Client: The target is the DUF4065 domain-containing protein from Bifidobacterium choloepi.

Target sequence: MGRSGTLKALDVANCLIDHYGQGGDMTSLRINRLVYFAQAVSLQQFHQPLFDDAIQAWQDGPVQPDVYHAFQRYGRGCVRATEESYTVTPLLEDVAETLMNSYGQLSTFDLVRLAHGDGSAWSNVYDGSRDVAVITDRDILDSVDGKPNDRLRSHTLTEGFEHAMQKWPNTMKLLEDD

Starting binder: SALEKLKKLHKEIAKEVKKNPDSKKAIALYFIVKNRIKEFEEKGYTGPQYEDYLDEDVRFYQRIFDKIKKEN

Predicted structure:
């Protein structure tokens, strides 16, 4: 029996750009990392993959190639959703909300560091060359990426936000909503 | 450079902390930005991608700072 309705990574990217990109900080690098962590959140917290497209281990971290190529033309600028229609499902909406209340409150550099830090799927897969390896759903599930822990991201540059989030957990959400 | 931009932003945040010493959000942002400056100075990140990363951080932290100032 054939499958249909399966999301593409680009559906996820376009959804995030349209619903959360109004702040002027959604660059091609940022959206690519957020799409990666969307898959990780979906696997870890929603117990199913969000999309079937392969994620690759590149030198600077995990990259979804279709998303990379769709938005590379923007260089360092903020991206816009593609002109093609895209699919949104209830799962995508739920994952996106969870993602943007956590990873979405971090800077792009924080996302880059988390994506290739100790315990990440990338760090367990990347072999030190530019040759491309695939980061599988199992690799993500065996990693720290996407786990439901508001302090899983205990990284040095989050000390001040970590303290504030413990005391006022919605601080970043309030800043973004205004 | 993006590092110099971040240092300028850090000074503006310091002024806000002095004006509103009870603003926990301004204090948190002050230390976050201070730590990012220290990290880039100590780690010696090289390559054009790090200028881009830091420039994105400057824009991100500026937006947060602007919202904190409006709150006051």
């Amino acid at each position: 029996m054939g499958r249909s309705g399966t999301l593409k990574a680009l559906d996820v990217a376009n959804c995030l750009i349209d619903h959360y990109g109004q702040g002027g900080d959604m660059t091609s690098l940022r959206i690519n990392r957020l799409v990666y962590f969307a898959q990780a959140v979906s696997l870890q917290q929603f117990h199913q993959p969000l999309f079937d497209d392969a994620i690759q281990a590149w030198q600077d971290g995990p990259v979804q190639p279709d998303v990379y190529h769709a938005f590379q033309r923007y260089g360092r600028g903020c991206v816009r959703a593609t002109e093609e229609s895209y699919t949104v499902t209830p799962l995508l909406e739920d994952v996106a909300e969870t993602l943007m209340n956590s990873y979405g409150q971090l800077s792009t550099f924080d996302l880059v560091r988390l994506a290739h830090g100790d315990g990440s799927a990338w760090s367990n897969v990347y072999d030190g060359s530019r040759d491309v390896a695939v980061i599988t759903d199992r690799d993500i599930l065996d990693s720290v990426d996407g786990k439901p822990n508001d302090r899983l991201r205990s990284h040095t540059l989050t000390e001040g936000f970590e303290h504030a989030m413990q005391k006022w957990p919605n601080t970043m959400k309030l800043l973004e909503d205004d | 450079s993006a590092l110099e931009k971040l240092k300028k932003l850090h000074k503006e945040i310091a002024k806000e902390v002095k004006k509103n010493p009870d603003s926990k959000k301004a204090i948190a942002l002050y230390f976050i930005v201070k730590n990012r400056i220290k990290e880039f100075e100590e780690k010696g990140y090289t390559g054009p991608q790090y200028e881009d990363y830091l420039d994105e951080d400057v824009r991100f932290y500026q937006r947060i700072f602007d919202k904190i100032k409006k709150e006051n």

Consultant: All structures and outcomes here are computational predictions about the interface, not measurements.

Client: What happens on changing the binder's aspartate 52 to alanine and aspartate 66 to asparagine?

Consultant: This mutant ranks better and becomes the parent sequence. Position 52, in helix 3, loses its salt bridge to target Arg76 but still rests against it. Position 66 has no stable target contact either way, so the contacts leave the gain unexplained.

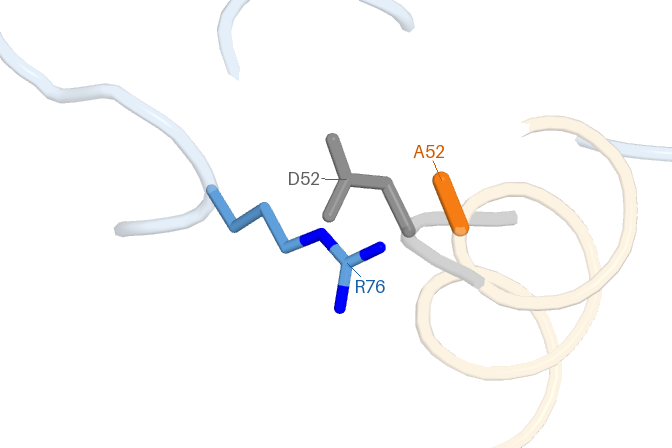
Aspartate 52 to alanine beside target Arg76, with the old side chain gray, the new one orange and the target's residues blue. Here and below, any dashes link polar atoms that lie close in one sampled model; a bond that most other predictions lack is treated as absent in the text.

Client: What about lysine 24 to proline, isoleucine 32 to leucine and glutamine 49 to lysine?

Consultant: The combination is computed to be favorable, and all three carry forward. In helix 2, Leu32 settles against target Leu157, which isoleucine only grazes, while Pro24 keeps the contact with target Phe161. Lys49 adds a salt bridge to target Asp60. Their separate contributions are unknown.

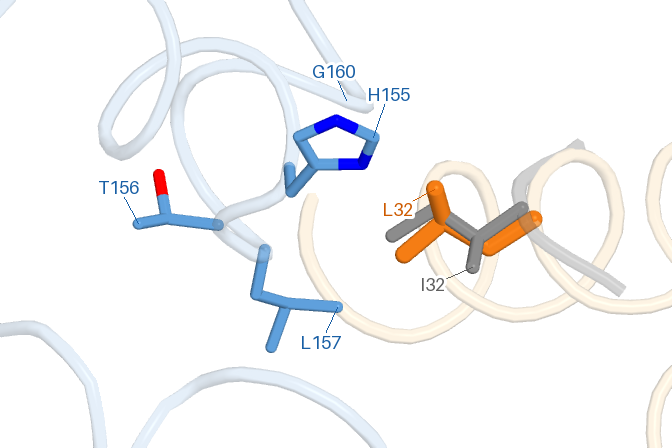
Isoleucine 32 to leucine, near target His155 and Leu157.

Client: And tyrosine 50 to histidine with tyrosine 53 to histidine?

Consultant: That ranks far worse. Both helix 3 tyrosines lie against target Phe109, and Tyr53 also reaches target Leu29 and Val112. Only position 53's contact with Phe109 survives. The smaller, more polar rings probably cover this hydrophobic patch poorly.

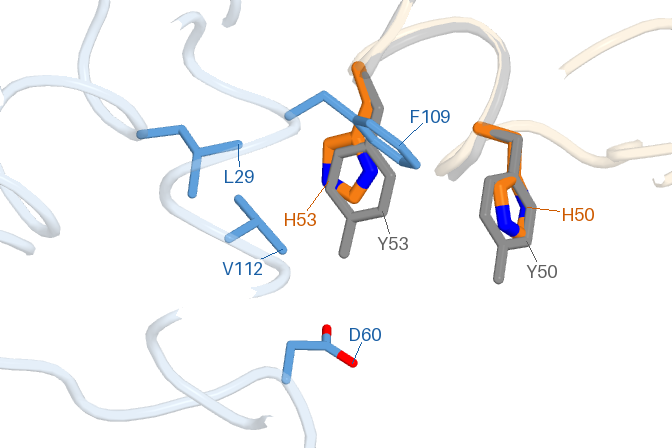
Tyrosines 50 and 53 to histidine, with target Leu29, Phe109 and Val112.

Client: How about aspartate 55 to tyrosine and tyrosine 61 to glutamine?

Consultant: They are computed to be strongly unfavorable, and the binder cannot be placed reliably. In the parent sequence, Asp55 pairs with target Arg76 and Tyr61 just brushes target Ser107. Losing that charge pair may matter, but either substitution could be responsible.

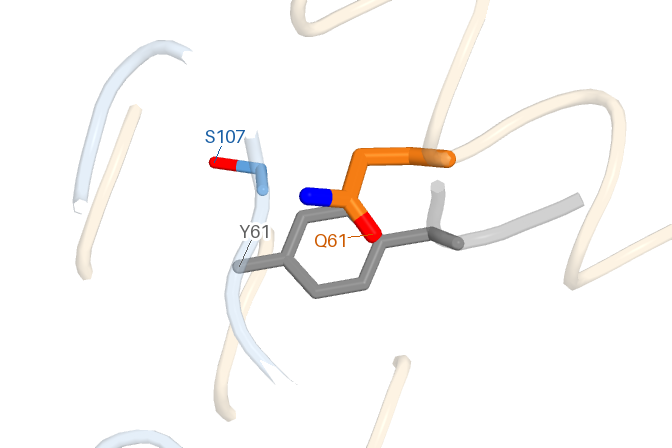
Tyrosine 61 to glutamine, near target Ser107.

Client: Glutamate 39 to arginine and glutamate 56 to valine?

Consultant: This mutant ranks much worse, with no dependable binding arrangement predicted. Glu39 forms a salt bridge with target Arg113, and Glu56 hydrogen-bonds to target Thr27. Arginine could repel Arg113, and valine's side chain cannot make that hydrogen bond.

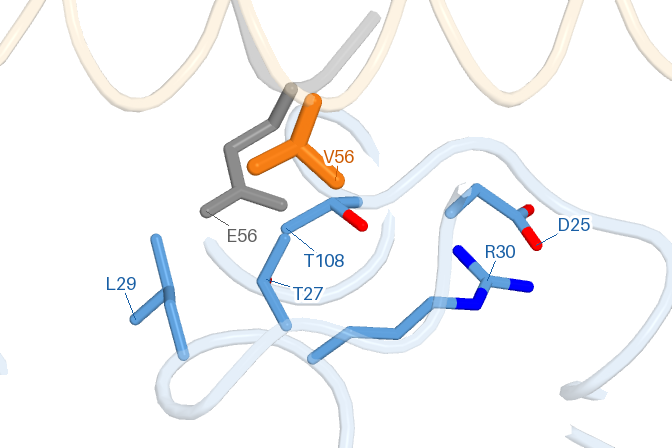
Glutamate 56 to valine, near target Thr27, Leu29 and Thr108.

Client: What about phenylalanine 31 to leucine and glutamate 56 to aspartate?

Consultant: The pair ranks far better and joins the parent sequence. Leu31 keeps target Ala164 and trades target Trp168 and Thr171 for Leu174. The shorter Asp56 leaves target Leu29 but preserves the Thr27 hydrogen bond. Binder Ile27, Tyr30 and Arg59 gain contacts with target Thr171, Leu174 and Cys78, respectively. Smaller side chains may let both helices seat better, though neither substitution is tested alone.

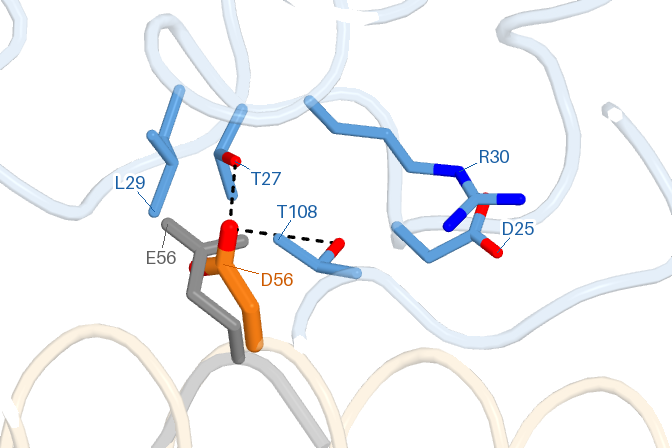
Glutamate 56 to aspartate, near target Thr27, Leu29 and Thr108.

Client: And alanine 14 to glycine with proline 24 to glutamate?

Consultant: The ranking is essentially unchanged, so the parent sequence stays. Position 14, in helix 1, only skims target Leu175 either way. Glu24 touches target Phe161 as proline and lysine do, suggesting a tolerant position.

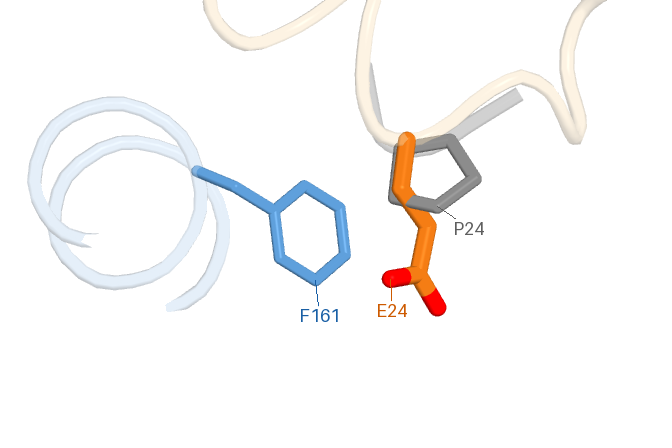
Proline 24 to glutamate, beside target Phe161.

Client: Arginine 36 to valine, glutamate 39 to aspartate and arginine 63 to glutamine?

Consultant: Together they are computed to be unfavorable. Val36 loses arginine's hydrogen bond to target Ser107, its contact with Phe109 and its salt bridge to Asp110. Gln63 loses the bridge to target Asp25, while Asp39 still pairs with target Arg113. The missing arginines are plausible causes.

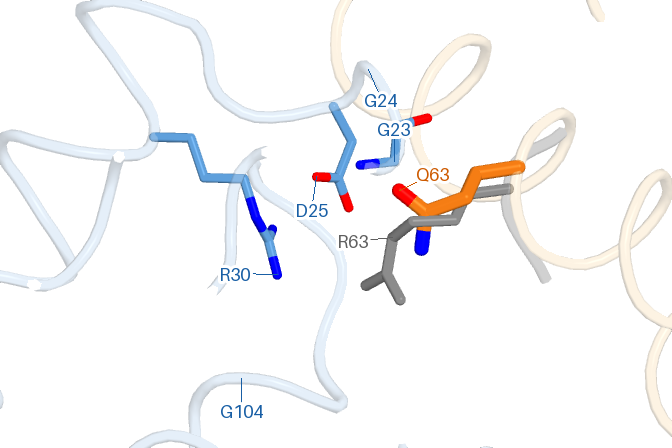
Arginine 63 to glutamine, near target Gly23, Asp25 and Arg30.

Client: How do tyrosine 53 to asparagine and phenylalanine 60 to arginine fare?

Consultant: They rank far worse, leaving the binder's placement uncertain. Tyr53 covers the target's hydrophobic patch, and Phe60 lies against target Arg30, Gln105, Leu106 and Ser107. Removing both rings probably costs packing, and the new arginine may repel Arg30.

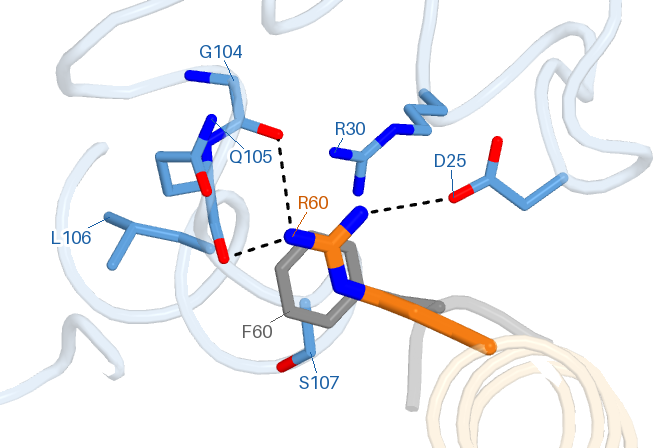
Phenylalanine 60 to arginine, near target Arg30, Gln105, Leu106 and Ser107.

Client: What about alanine 14 to glycine with arginine 59 to leucine?

Consultant: This is computed to be roughly neutral and is not kept. Gly14 stays peripheral. Leu59 still touches target Asp25 but loses Cys78 and the hydrogen bonds to the target backbone at Gly24 and Arg76, so those appear dispensable.

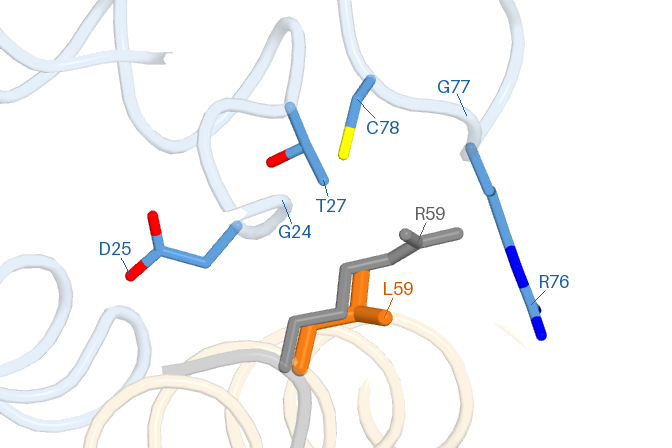
Arginine 59 to leucine, near target Gly24, Asp25, Arg76 and Cys78.

Client: And glutamate 39 to glutamine with alanine 52 to proline?

Consultant: The result is computed to be strongly unfavorable. Neutral Gln39 loses the salt bridge to target Arg113. Pro52 gains a backbone hydrogen bond with target Arg76, but nearby binder Lys49 loses its bridge to target Asp60, and Tyr50 leaves target Phe109. Proline may distort helix 3, so the lost charge need not explain everything.

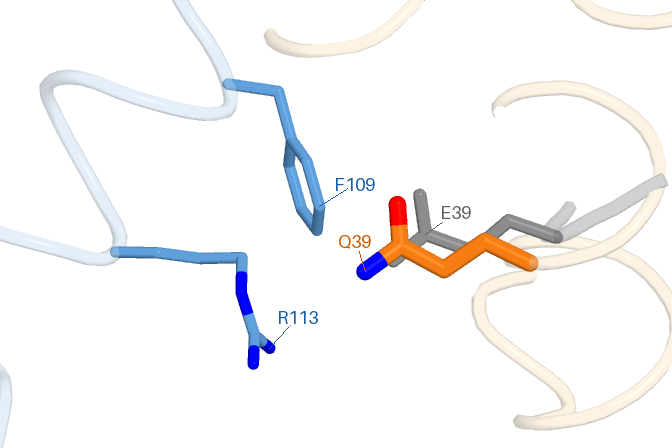
Glutamate 39 to glutamine, near target Phe109 and Arg113.

Client: Lysine 34 to glutamate and aspartate 56 to arginine?

Consultant: That mutant ranks much worse. Arg56 lies against target Thr27, Leu29 and Thr108 without the Thr27 hydrogen bond. Position 34 loses its faint contacts, and binder Tyr30 and Leu31 come off target Leu174. The bulky arginine may unseat the binder, though Glu34 could contribute.

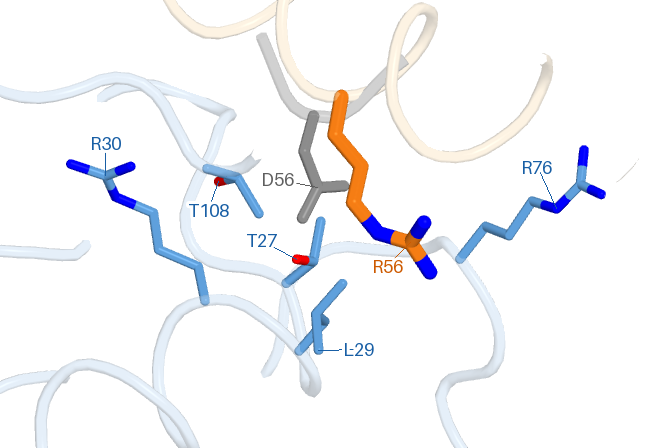
Aspartate 56 to arginine, near target Thr27, Leu29 and Thr108.

Client: How about glutamate 39 to lysine and phenylalanine 60 to tyrosine?

Consultant: These rank worse. Lys39 touches target Phe109 but puts a positive charge beside Arg113 in place of the salt bridge, a likely cost. Tyr60 gains a hydrogen bond to the backbone of target Gln105 and loses contact with Arg30.

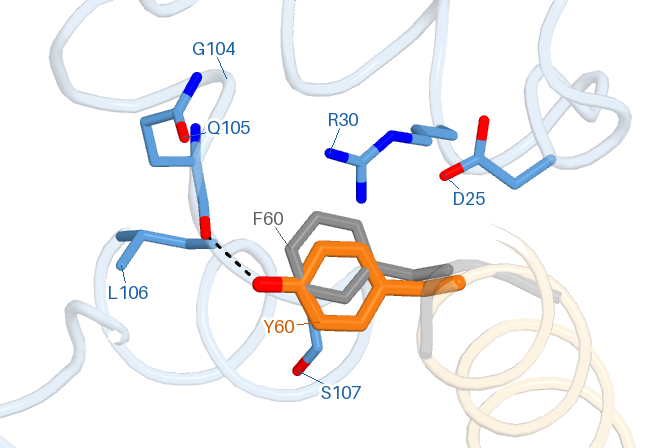
Phenylalanine 60 to tyrosine, near target Arg30 and Gln105.

Client: Proline 21 to tyrosine, lysine 49 to aspartate and tyrosine 53 to isoleucine?

Consultant: The trio is computed to be unfavorable. Loop position 21 shifts from target Thr171 to Met172. Asp49 faces target Asp60 with a like charge, and Ile53 keeps target Phe109 and Val112 but misses Leu29. Repulsion and shorter reach could both matter.

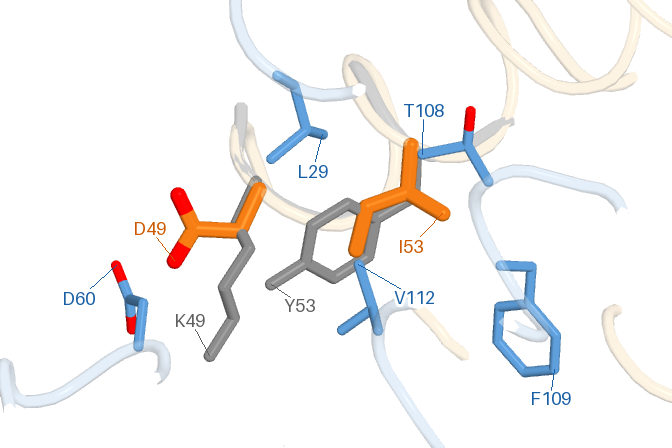
Tyrosine 53 to isoleucine and lysine 49 to aspartate, with target Leu29, Asp60, Phe109 and Val112.

Client: And alanine 28 to glycine with lysine 49 to isoleucine?

Consultant: It ranks about level with the parent sequence, which stays. Gly28 loses target Leu157 and only grazes Phe161, while binder Ile27 picks up target Met165. Ile49 touches target Asp60 without a salt bridge, suggesting that bridge is optional.

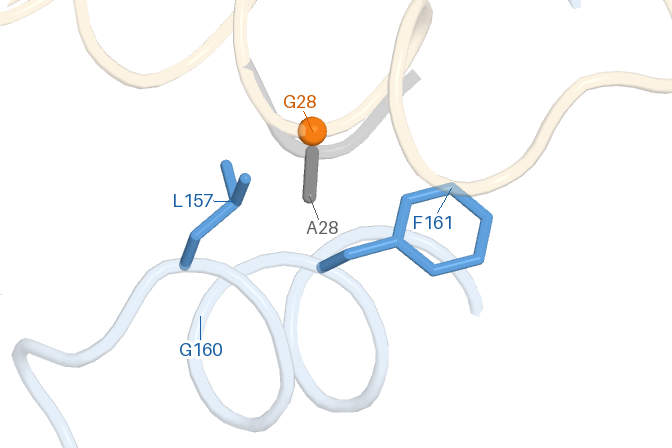
Alanine 28 to glycine, near target Leu157 and Phe161.

Client: Which design is best overall?

Consultant: The one carrying Pro24, Leu31, Leu32, Lys49, Ala52, Asp56 and Asn66. It ranks far better than the start, with a confidently predicted interface.

Final binder: SALEKLKKLHKEIAKEVKKNPDSPKAIALYLLVKNRIKEFEEKGYTGPKYEAYLDDDVRFYQRIFNKIKKEN

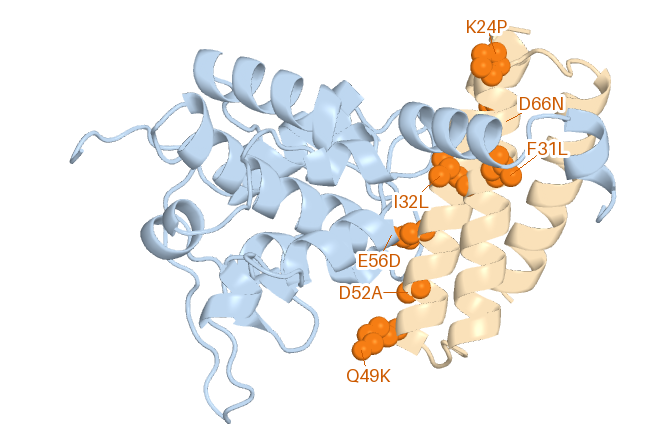
The final complex, with the target pale blue, the binder pale orange and side chains differing from the start as orange spheres.

Client: What does this target want from a binder?

Consultant: The predictions favor aromatic rings on helix 3: Tyr50 and Tyr53 over the patch around target Phe109, and Phe60 beside target Leu106. They also favor a short hydrogen-bond acceptor, Asp56, facing target Thr27, and leucines at 31 and 32 against target Leu174 and Leu157. Complementary charges accompany these: binder Glu39 with target Arg113, and binder Arg36 and Arg63 with target Asp110 and Asp25. Binder positions 14, 24, 28 and 59 look more forgiving.

Because substitutions come in groups, each preference is an inference. On that basis, avoid smaller or more polar replacements for those tyrosines, arginine at 56 or 60, valine at 56, proline at 52, a negative charge at 49, and a neutral or positive side chain at 39.